Engineer: The target is the archaeal large ribosomal subunit protein uL13, or possibly one domain of it. The site is mostly helical, with some strand and loop residues.

The target sequence is: MTVIDAEGAILGRLASEVAKRVLRGEEIVIVNAEMVVITGNKDWIIKTYQEEREKKNVANPRRFGPKFPRRPDDILRRTIRKMLPYKKPKGREAFKRVKVYVGNPKNLTVDEKISHKLNTTKYITLAELSKHLGAKF

The starting design, a 65-residue minibinder, is: GKKEMSRRLFLRMEMILFEFLFYPEPGYLPIYMAFEEAEKNGDLDGQERAVNAMQKELEEAKAAQ

A model of the two together, with the target as the first chain:
């Protein structure tokens, strides 16, 4: 089991690294997921996510609930799942090896930090995006 | 220059990944890995091919909805 501090990691790069490692059999726990960033236009990201959630809610809100996650840990976990060959057993088994937390509620000792230099001024943290989506965490 | 073009291709890739949150996807790790390998090697054509492949997957997922 490897505990990764994700503060300052770029979402796609972090998800790719984690996906590669869990496909090889590594068990990974990610902490500080709310401090992961999405690069891009902040207002566009917020608006697009809100609009997509509204589309799904209108279609079948009572039967299935919202399909798109609001919480930082859930958003990160969903991004990792999308990297994996989830239709196949090996992808499903790899996904079981991923745990993601907001903060570090179990006070796990961090083994590794993954962070990235931002090459743009346009970004949003998962914490800020989640707040605009109405999540409490 | 090449560094600026590489940066722009990366930003495009990350936004495509963001959009994939809203569509079913069979797993795009191989395309993303090809992008990262091209980026590491300074291969702009390889980066662009990976971005175009990812964009094509996104457009196909949109059309299937």

How do they fit together?

Analyst: The binder's first helix lies along target Ile10, Trp44, Ile45 and Tyr49. Its connecting loop passes target Lys82, and its second helix meets target Arg13, Ser16, Lys20 and Met83. Every structure and outcome here is computed rather than measured. Each variant is compared with the parent, meaning the best design so far.

Engineer: Binder Glu19, in the first helix, rests against target Trp44. What is the expected effect of E19R on binding?

Analyst: It is expected to diminish binding. Arg19 forms a salt bridge with target Glu52 and touches Thr48, but leaves Trp44, while binder Glu14 loses its packing against target Ile10. The new charge pair apparently does not repay the losses.

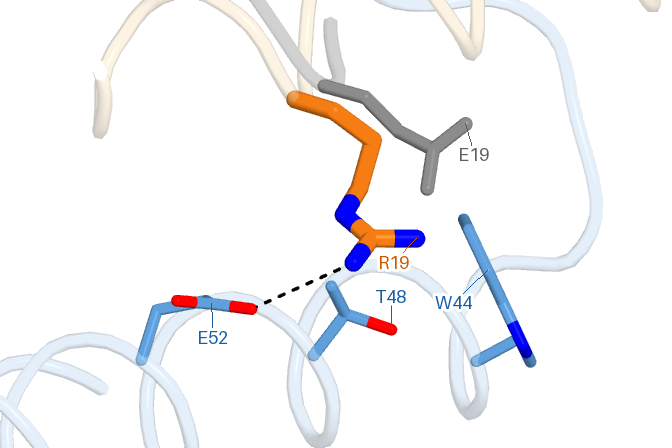
E19R is shown with the old side chain in gray, the new one in orange, and target Trp44, Thr48 and Glu52 in blue. The close-ups each come from a single predicted structure, whose polar contacts are dashed; a bond that most other predictions lack is treated as absent in the text.

Engineer: Binder Phe22 ends the first helix, among target Thr48, Tyr49, Glu52 and Phe68. How does F22M change affinity?

Analyst: It is predicted to lower it sharply. Met22 keeps the other neighbours and makes a backbone hydrogen bond to target Lys56, but misses Phe68. A flexible chain probably cannot replace a flat ring among aromatic residues.

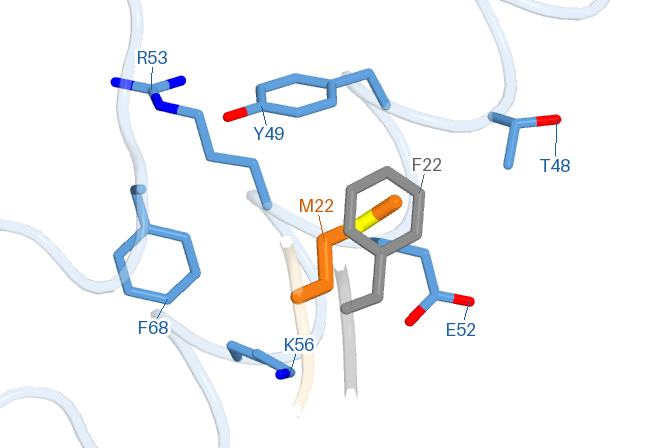
F22M is shown with target Thr48, Tyr49, Glu52, Lys56 and Phe68.

Engineer: Would F22L, replacing that same ring, leave the variant binding any differently from the parent?

Analyst: Yes, far more weakly in the prediction. Leu22 reaches target Tyr49, Glu52 and Phe68, but both it and binder Phe18 lose target Thr48. Keeping a hydrophobic contact with Phe68 thus seems insufficient without the ring's breadth.

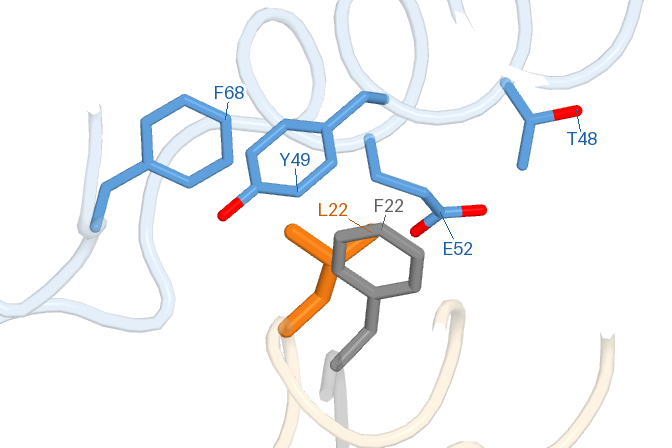
F22L is shown among target Thr48, Tyr49, Glu52 and Phe68.

Engineer: Is F22S, in the same pocket, an upgrade over the parent?

Analyst: No, it is a large predicted downgrade. Ser22 contacts only target Lys56, and binder Arg7 and Leu11 come away from target Asn119 and Thr120. Serine is presumably too small and polar to fill the space.

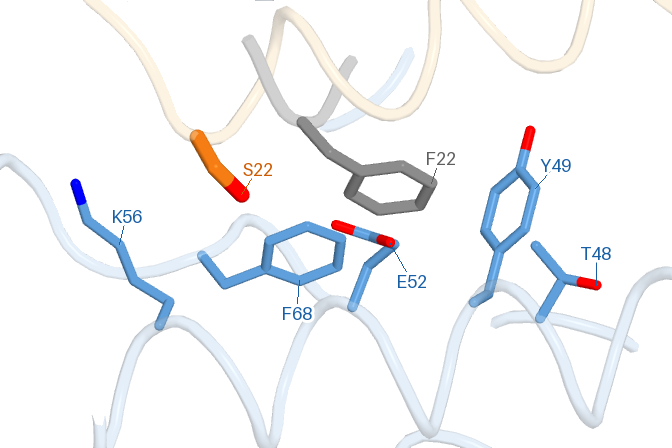
F22S appears beside target Tyr49, Glu52, Lys56 and Phe68.

Engineer: Binder Leu11, in the first helix, leans on target Thr120. My colleagues disagree over L11N: does it bind better or more poorly than the parent?

Analyst: More poorly, as modelled. Asn11 gives up Thr120 and only grazes target Thr39. The polar amide probably makes a poor substitute for leucine's nonpolar surface.

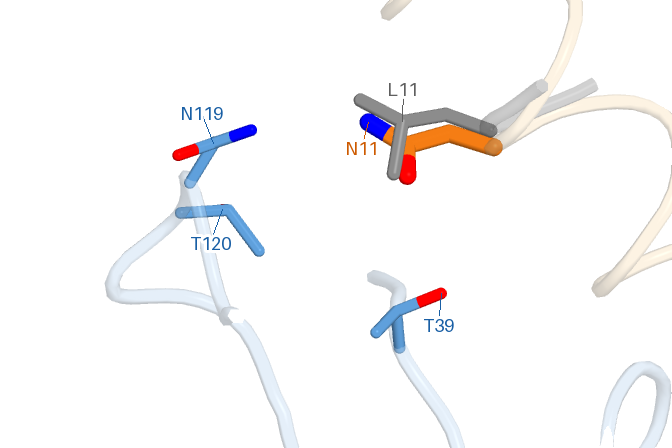
L11N is shown with target Thr39, Asn119 and Thr120.

Engineer: In the second helix, binder Glu36 forms salt bridges with target Arg13 and Lys20 and a hydrogen bond with Ser16. Is complex formation favoured or disfavoured by E36Q?

Analyst: It is predicted to be disfavoured. Gln36 stays near those residues but hardly engages them. Glutamine has almost the same shape as glutamate, which points to the negative charge as the useful feature.

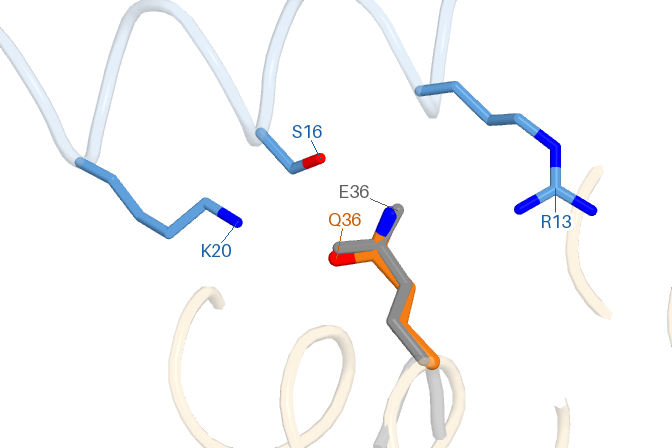
E36Q is shown facing target Arg13, Ser16 and Lys20.

Engineer: One turn along, binder Glu39 also pairs with target Arg13. What effect should E39V have?

Analyst: It is expected to weaken binding. Val39 finds no lasting partner, and binder Leu29 loses its backbone hydrogen bond to target Met83. The arginine seems to benefit from a second acidic neighbour, a role valine cannot fill.

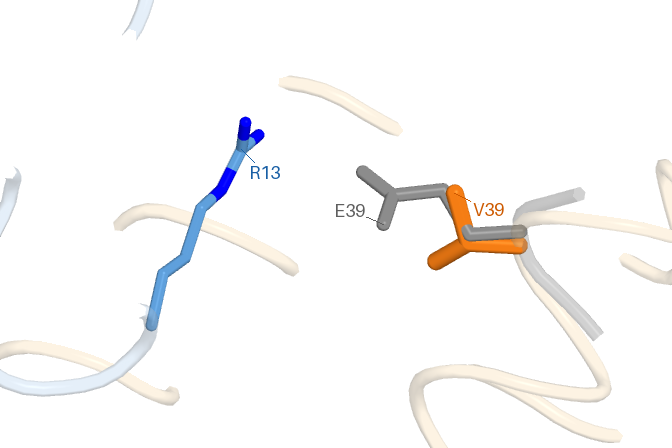
E39V appears alongside target Arg13.

Engineer: Binder Leu29, early in the second helix, nestles among target Ser16, Ala19, Lys20 and Met83, with that backbone bond to Met83. How does L29T change affinity?

Analyst: The prediction is that it lowers it. Thr29 still touches Met83 and bonds to the backbone of target Lys82, but no longer reaches Ser16, Ala19 or Lys20. Leucine's longer nonpolar chain probably serves to span the two target helices.

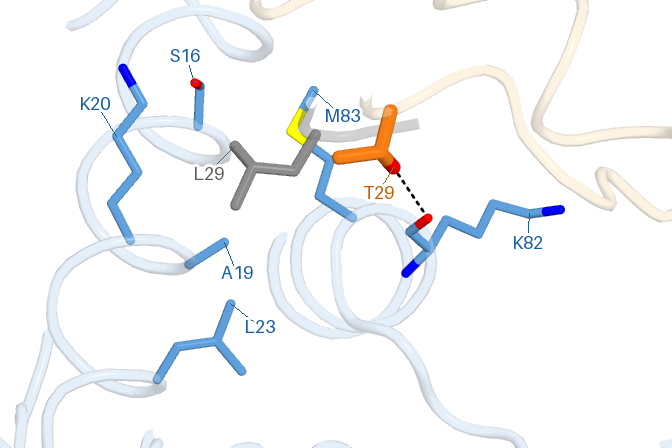
L29T is shown with target Ser16, Ala19, Lys20, Lys82 and Met83.

Engineer: Back at binder Phe22, against target Thr48, Tyr49, Glu52 and Phe68, would F22W bind any differently from the parent?

Analyst: Yes, it is modelled to bind more weakly, though the drop is milder than for methionine, leucine or serine. Trp22 retains all those neighbours, but binder Leu11 and Glu14 lose their packing on target Thr120 and Ile10. An aromatic ring seems to suit the pocket, while a larger one may shift the helix.

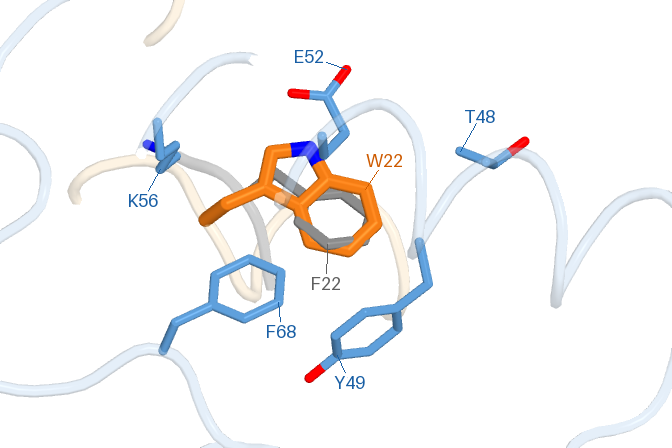
F22W is shown among target Thr48, Tyr49, Glu52, Lys56 and Phe68.

Engineer: Binder Phe10, in the first helix, lies against target Ile10 and Arg13. Is F10Y an upgrade?

Analyst: No, it is computed to be a large downgrade. Tyr10 touches the same residues, so the contacts do not explain the result. A cost for partly burying the hydroxyl is possible, but that is a guess.

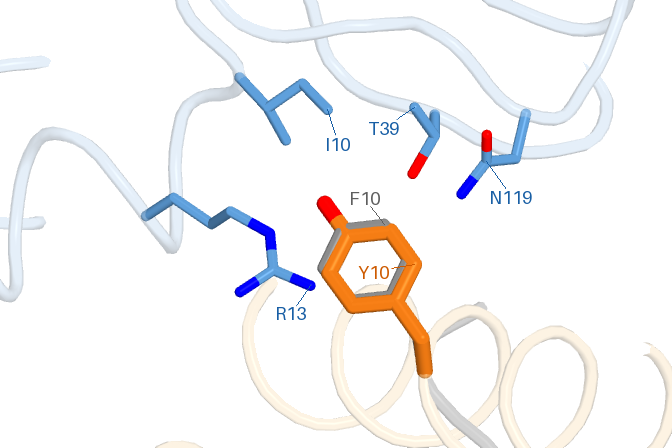
F10Y appears with target Ile10, Arg13, Thr39 and Asn119.

Engineer: E19D shortens the binder glutamate that rests on target Trp44. A colleague asks whether this variant binds better or more poorly than the parent. What is your view?

Analyst: Far more poorly, by the prediction. Asp19 keeps the charge but has no stable contact with the target. Glutamate's extra methylene probably lets it lie against the tryptophan. Arginine also loses that contact, though its new partners may soften the loss.

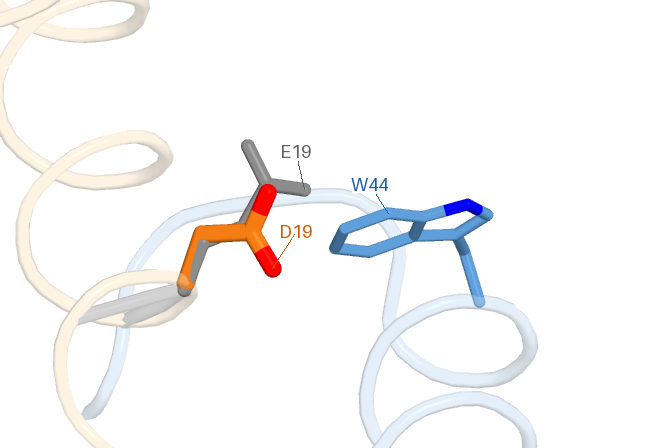
E19D is shown next to target Trp44.

Engineer: Binder Glu14, in the first helix, touches target Ile10 and hydrogen-bonds to the backbone of Gly12. Does E14D favour or disfavour the complex?

Analyst: It is expected to disfavour it. Asp14 bonds to target Thr39 instead, and binder Tyr32 loses its hold on target Met83 and the Arg13 backbone. The shorter acid probably cannot reach Gly12, and the disturbance seems to extend to the second helix.

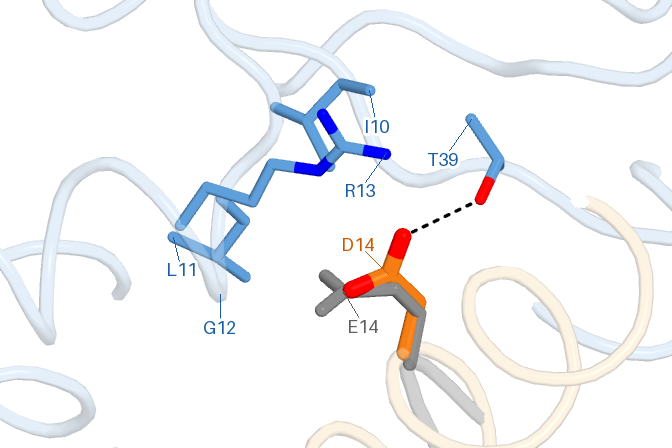
E14D is shown with target Ile10, Gly12, Arg13 and Thr39.

Engineer: Next door, binder Met15 covers target Trp44 and Ile45. In brief, what is the expected effect of M15V?

Analyst: It is expected to diminish binding greatly. The variant cannot be placed reliably on the target, so there are no new contacts to interpret. Valine's shorter reach and lower helix propensity are both plausible causes.

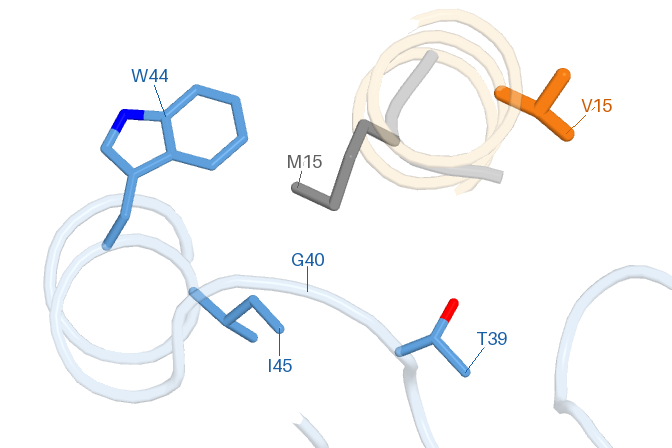
M15V appears with target Thr39, Gly40, Trp44 and Ile45.

Engineer: In the binder's loop, Glu25 lies against target Lys82. How does E25S change affinity?

Analyst: It leaves predicted affinity about unchanged, and the parent stays. Ser25 only brushes Lys82, which suggests that the glutamate contributes little overall despite their opposite charges.

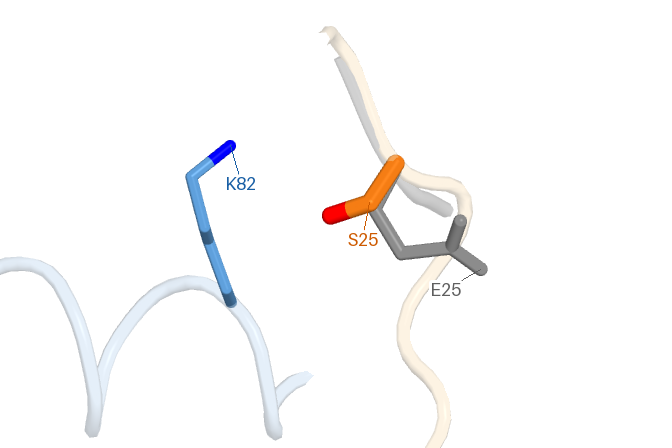
E25S is shown beside target Lys82.

Engineer: Would E25R, replacing the same glutamate beside target Lys82, bind any differently from the parent?

Analyst: Yes, it is predicted to bind more strongly, and it becomes the parent. Arg25 itself scarcely meets Lys82. However, binder Pro26 gains contact with target Tyr86, and binder Gly27 makes backbone hydrogen bonds with target Lys82 and Leu84. The loop may be better seated, but those bonds also appear with F22L and E36Q, so they do not guarantee a gain.

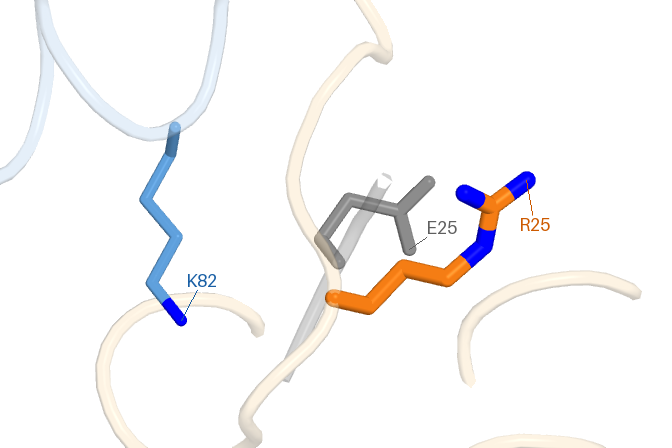
E25R is shown beside target Lys82.

Engineer: With Arg25 carried forward, binder Glu36 still engages target Arg13, Ser16 and Lys20. Is E36S an upgrade over this parent?

Analyst: No, the prediction is a large downgrade. Ser36 holds none of those partners, and binder Tyr32 loses its bond to the target Arg13 backbone. Glutamine removes the charge, while serine also removes the reach, which may explain the larger loss, although the parents differ.

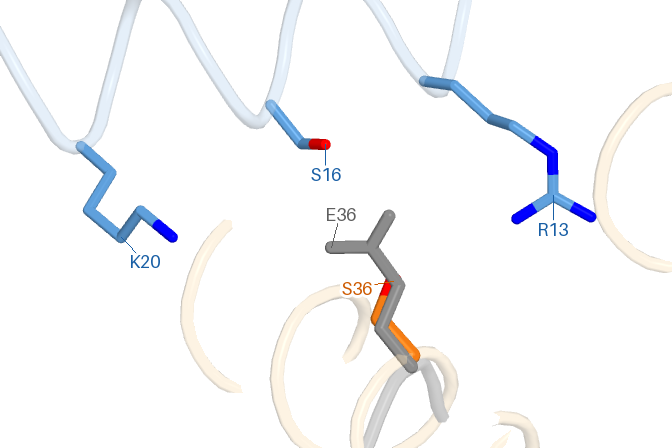
E36S appears opposite target Arg13, Ser16 and Lys20.

Engineer: E14T replaces the binder glutamate that meets target Ile10 and the Gly12 backbone. Should my colleague expect tighter or poorer binding than the parent's?

Analyst: Much poorer, as computed. Thr14 merely skims target Ile38 and Thr39, and the binder also loses packing on Thr120 and its salt bridge to Lys20. Together with E14D, this suggests that the position needs a carboxylate on a chain long enough to reach Gly12.

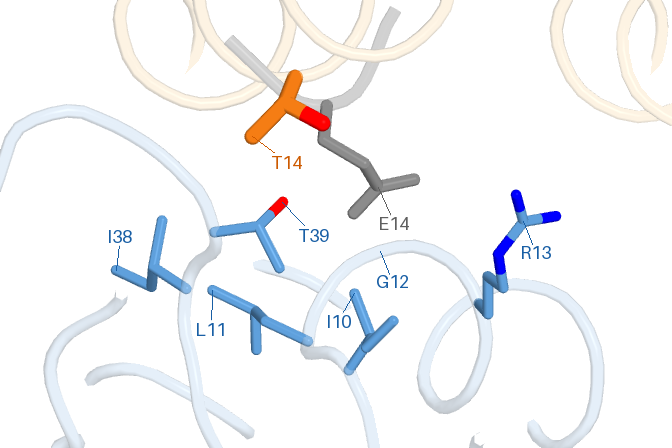
E14T is shown with target Ile10, Gly12, Ile38 and Thr39.

Engineer: Binder Tyr32, in the second helix, sits against target Gly12, Arg13, Ser16 and Met83 and hydrogen-bonds to the Arg13 backbone. Is complex formation favoured or disfavoured by Y32F?

Analyst: Strongly disfavoured, according to the prediction. Phe32 still touches Arg13 and Ser16, but loses the hydrogen bond along with Gly12 and Met83. Binder Glu14 also loses its bond to target Gly12. Only a hydroxyl is removed, so that group probably anchors the ring and helps position its surroundings.

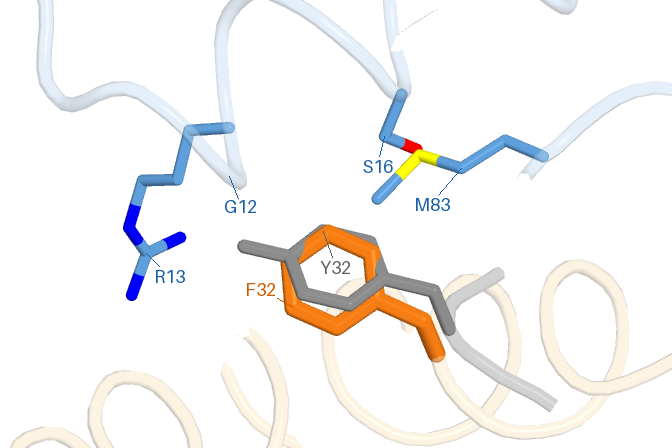
Y32F is shown among target Gly12, Arg13, Ser16 and Met83.

Engineer: In the parent's loop, Pro26 rests on target Tyr86 and Lys87. What is the expected effect of P26D?

Analyst: It is expected to enhance binding, and the substitution is kept. Asp26 lies against target Lys82 instead, and the backbone of binder Arg25 gains a hydrogen bond to that lysine. Removing proline's constraint may let the loop settle. An acid may also suit this basic stretch, though no salt bridge appears.

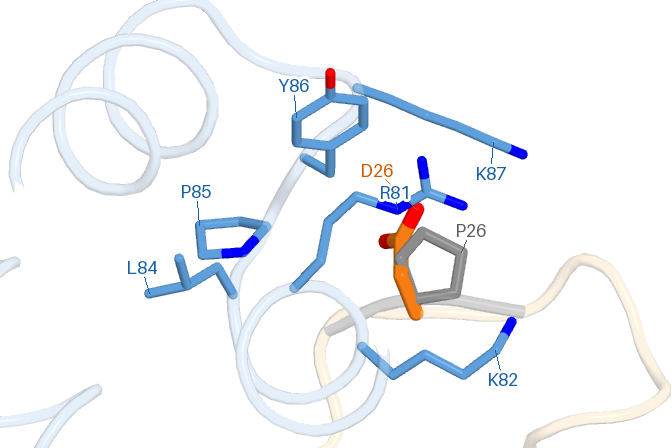
P26D appears with target Arg81, Lys82, Tyr86 and Lys87.

Engineer: Which design is best overall?

Analyst: The one carrying E25R and P26D. It is predicted to bind far better than the start, with a confidently modelled interface.

Its sequence is: GKKEMSRRLFLRMEMILFEFLFYPRDGYLPIYMAFEEAEKNGDLDGQERAVNAMQKELEEAKAAQ

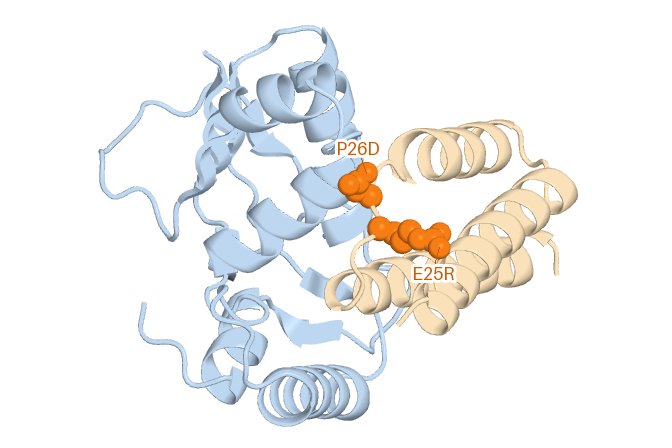
The whole final complex is shown with the target in pale blue, the binder in pale orange, and the side chains from E25R and P26D as orange spheres.

Engineer: What does this target want from a binder?

Analyst: The predictions favour two closely fitted helices joined by an adaptable loop. On the binder's first helix, they prefer phenylalanine at 10 and 22, long nonpolar chains at Leu11 and Met15, and glutamate's full reach at 14 and 19, for the target's Gly12 backbone and Trp44 respectively. Binder Phe18 lies amid the patch around target Trp44, Ile45 and Tyr49, though no variant tests it.

On the second helix, they favour Leu29 for nonpolar packing, Tyr32 with its hydroxyl, and acids at 36 and 39 facing target Arg13, with Glu36 also reaching Lys20. The gains come in the loop, where Arg25, and then Asp26 alongside it, accompany added backbone hydrogen bonds to target Lys82 and Leu84.

The predictions argue against shortening the helices' contact residues, neutralising those acids, or changing the ring at 22. Even conservative substitutions need caution, since F10Y, E19D and Y32F each carry a large predicted cost.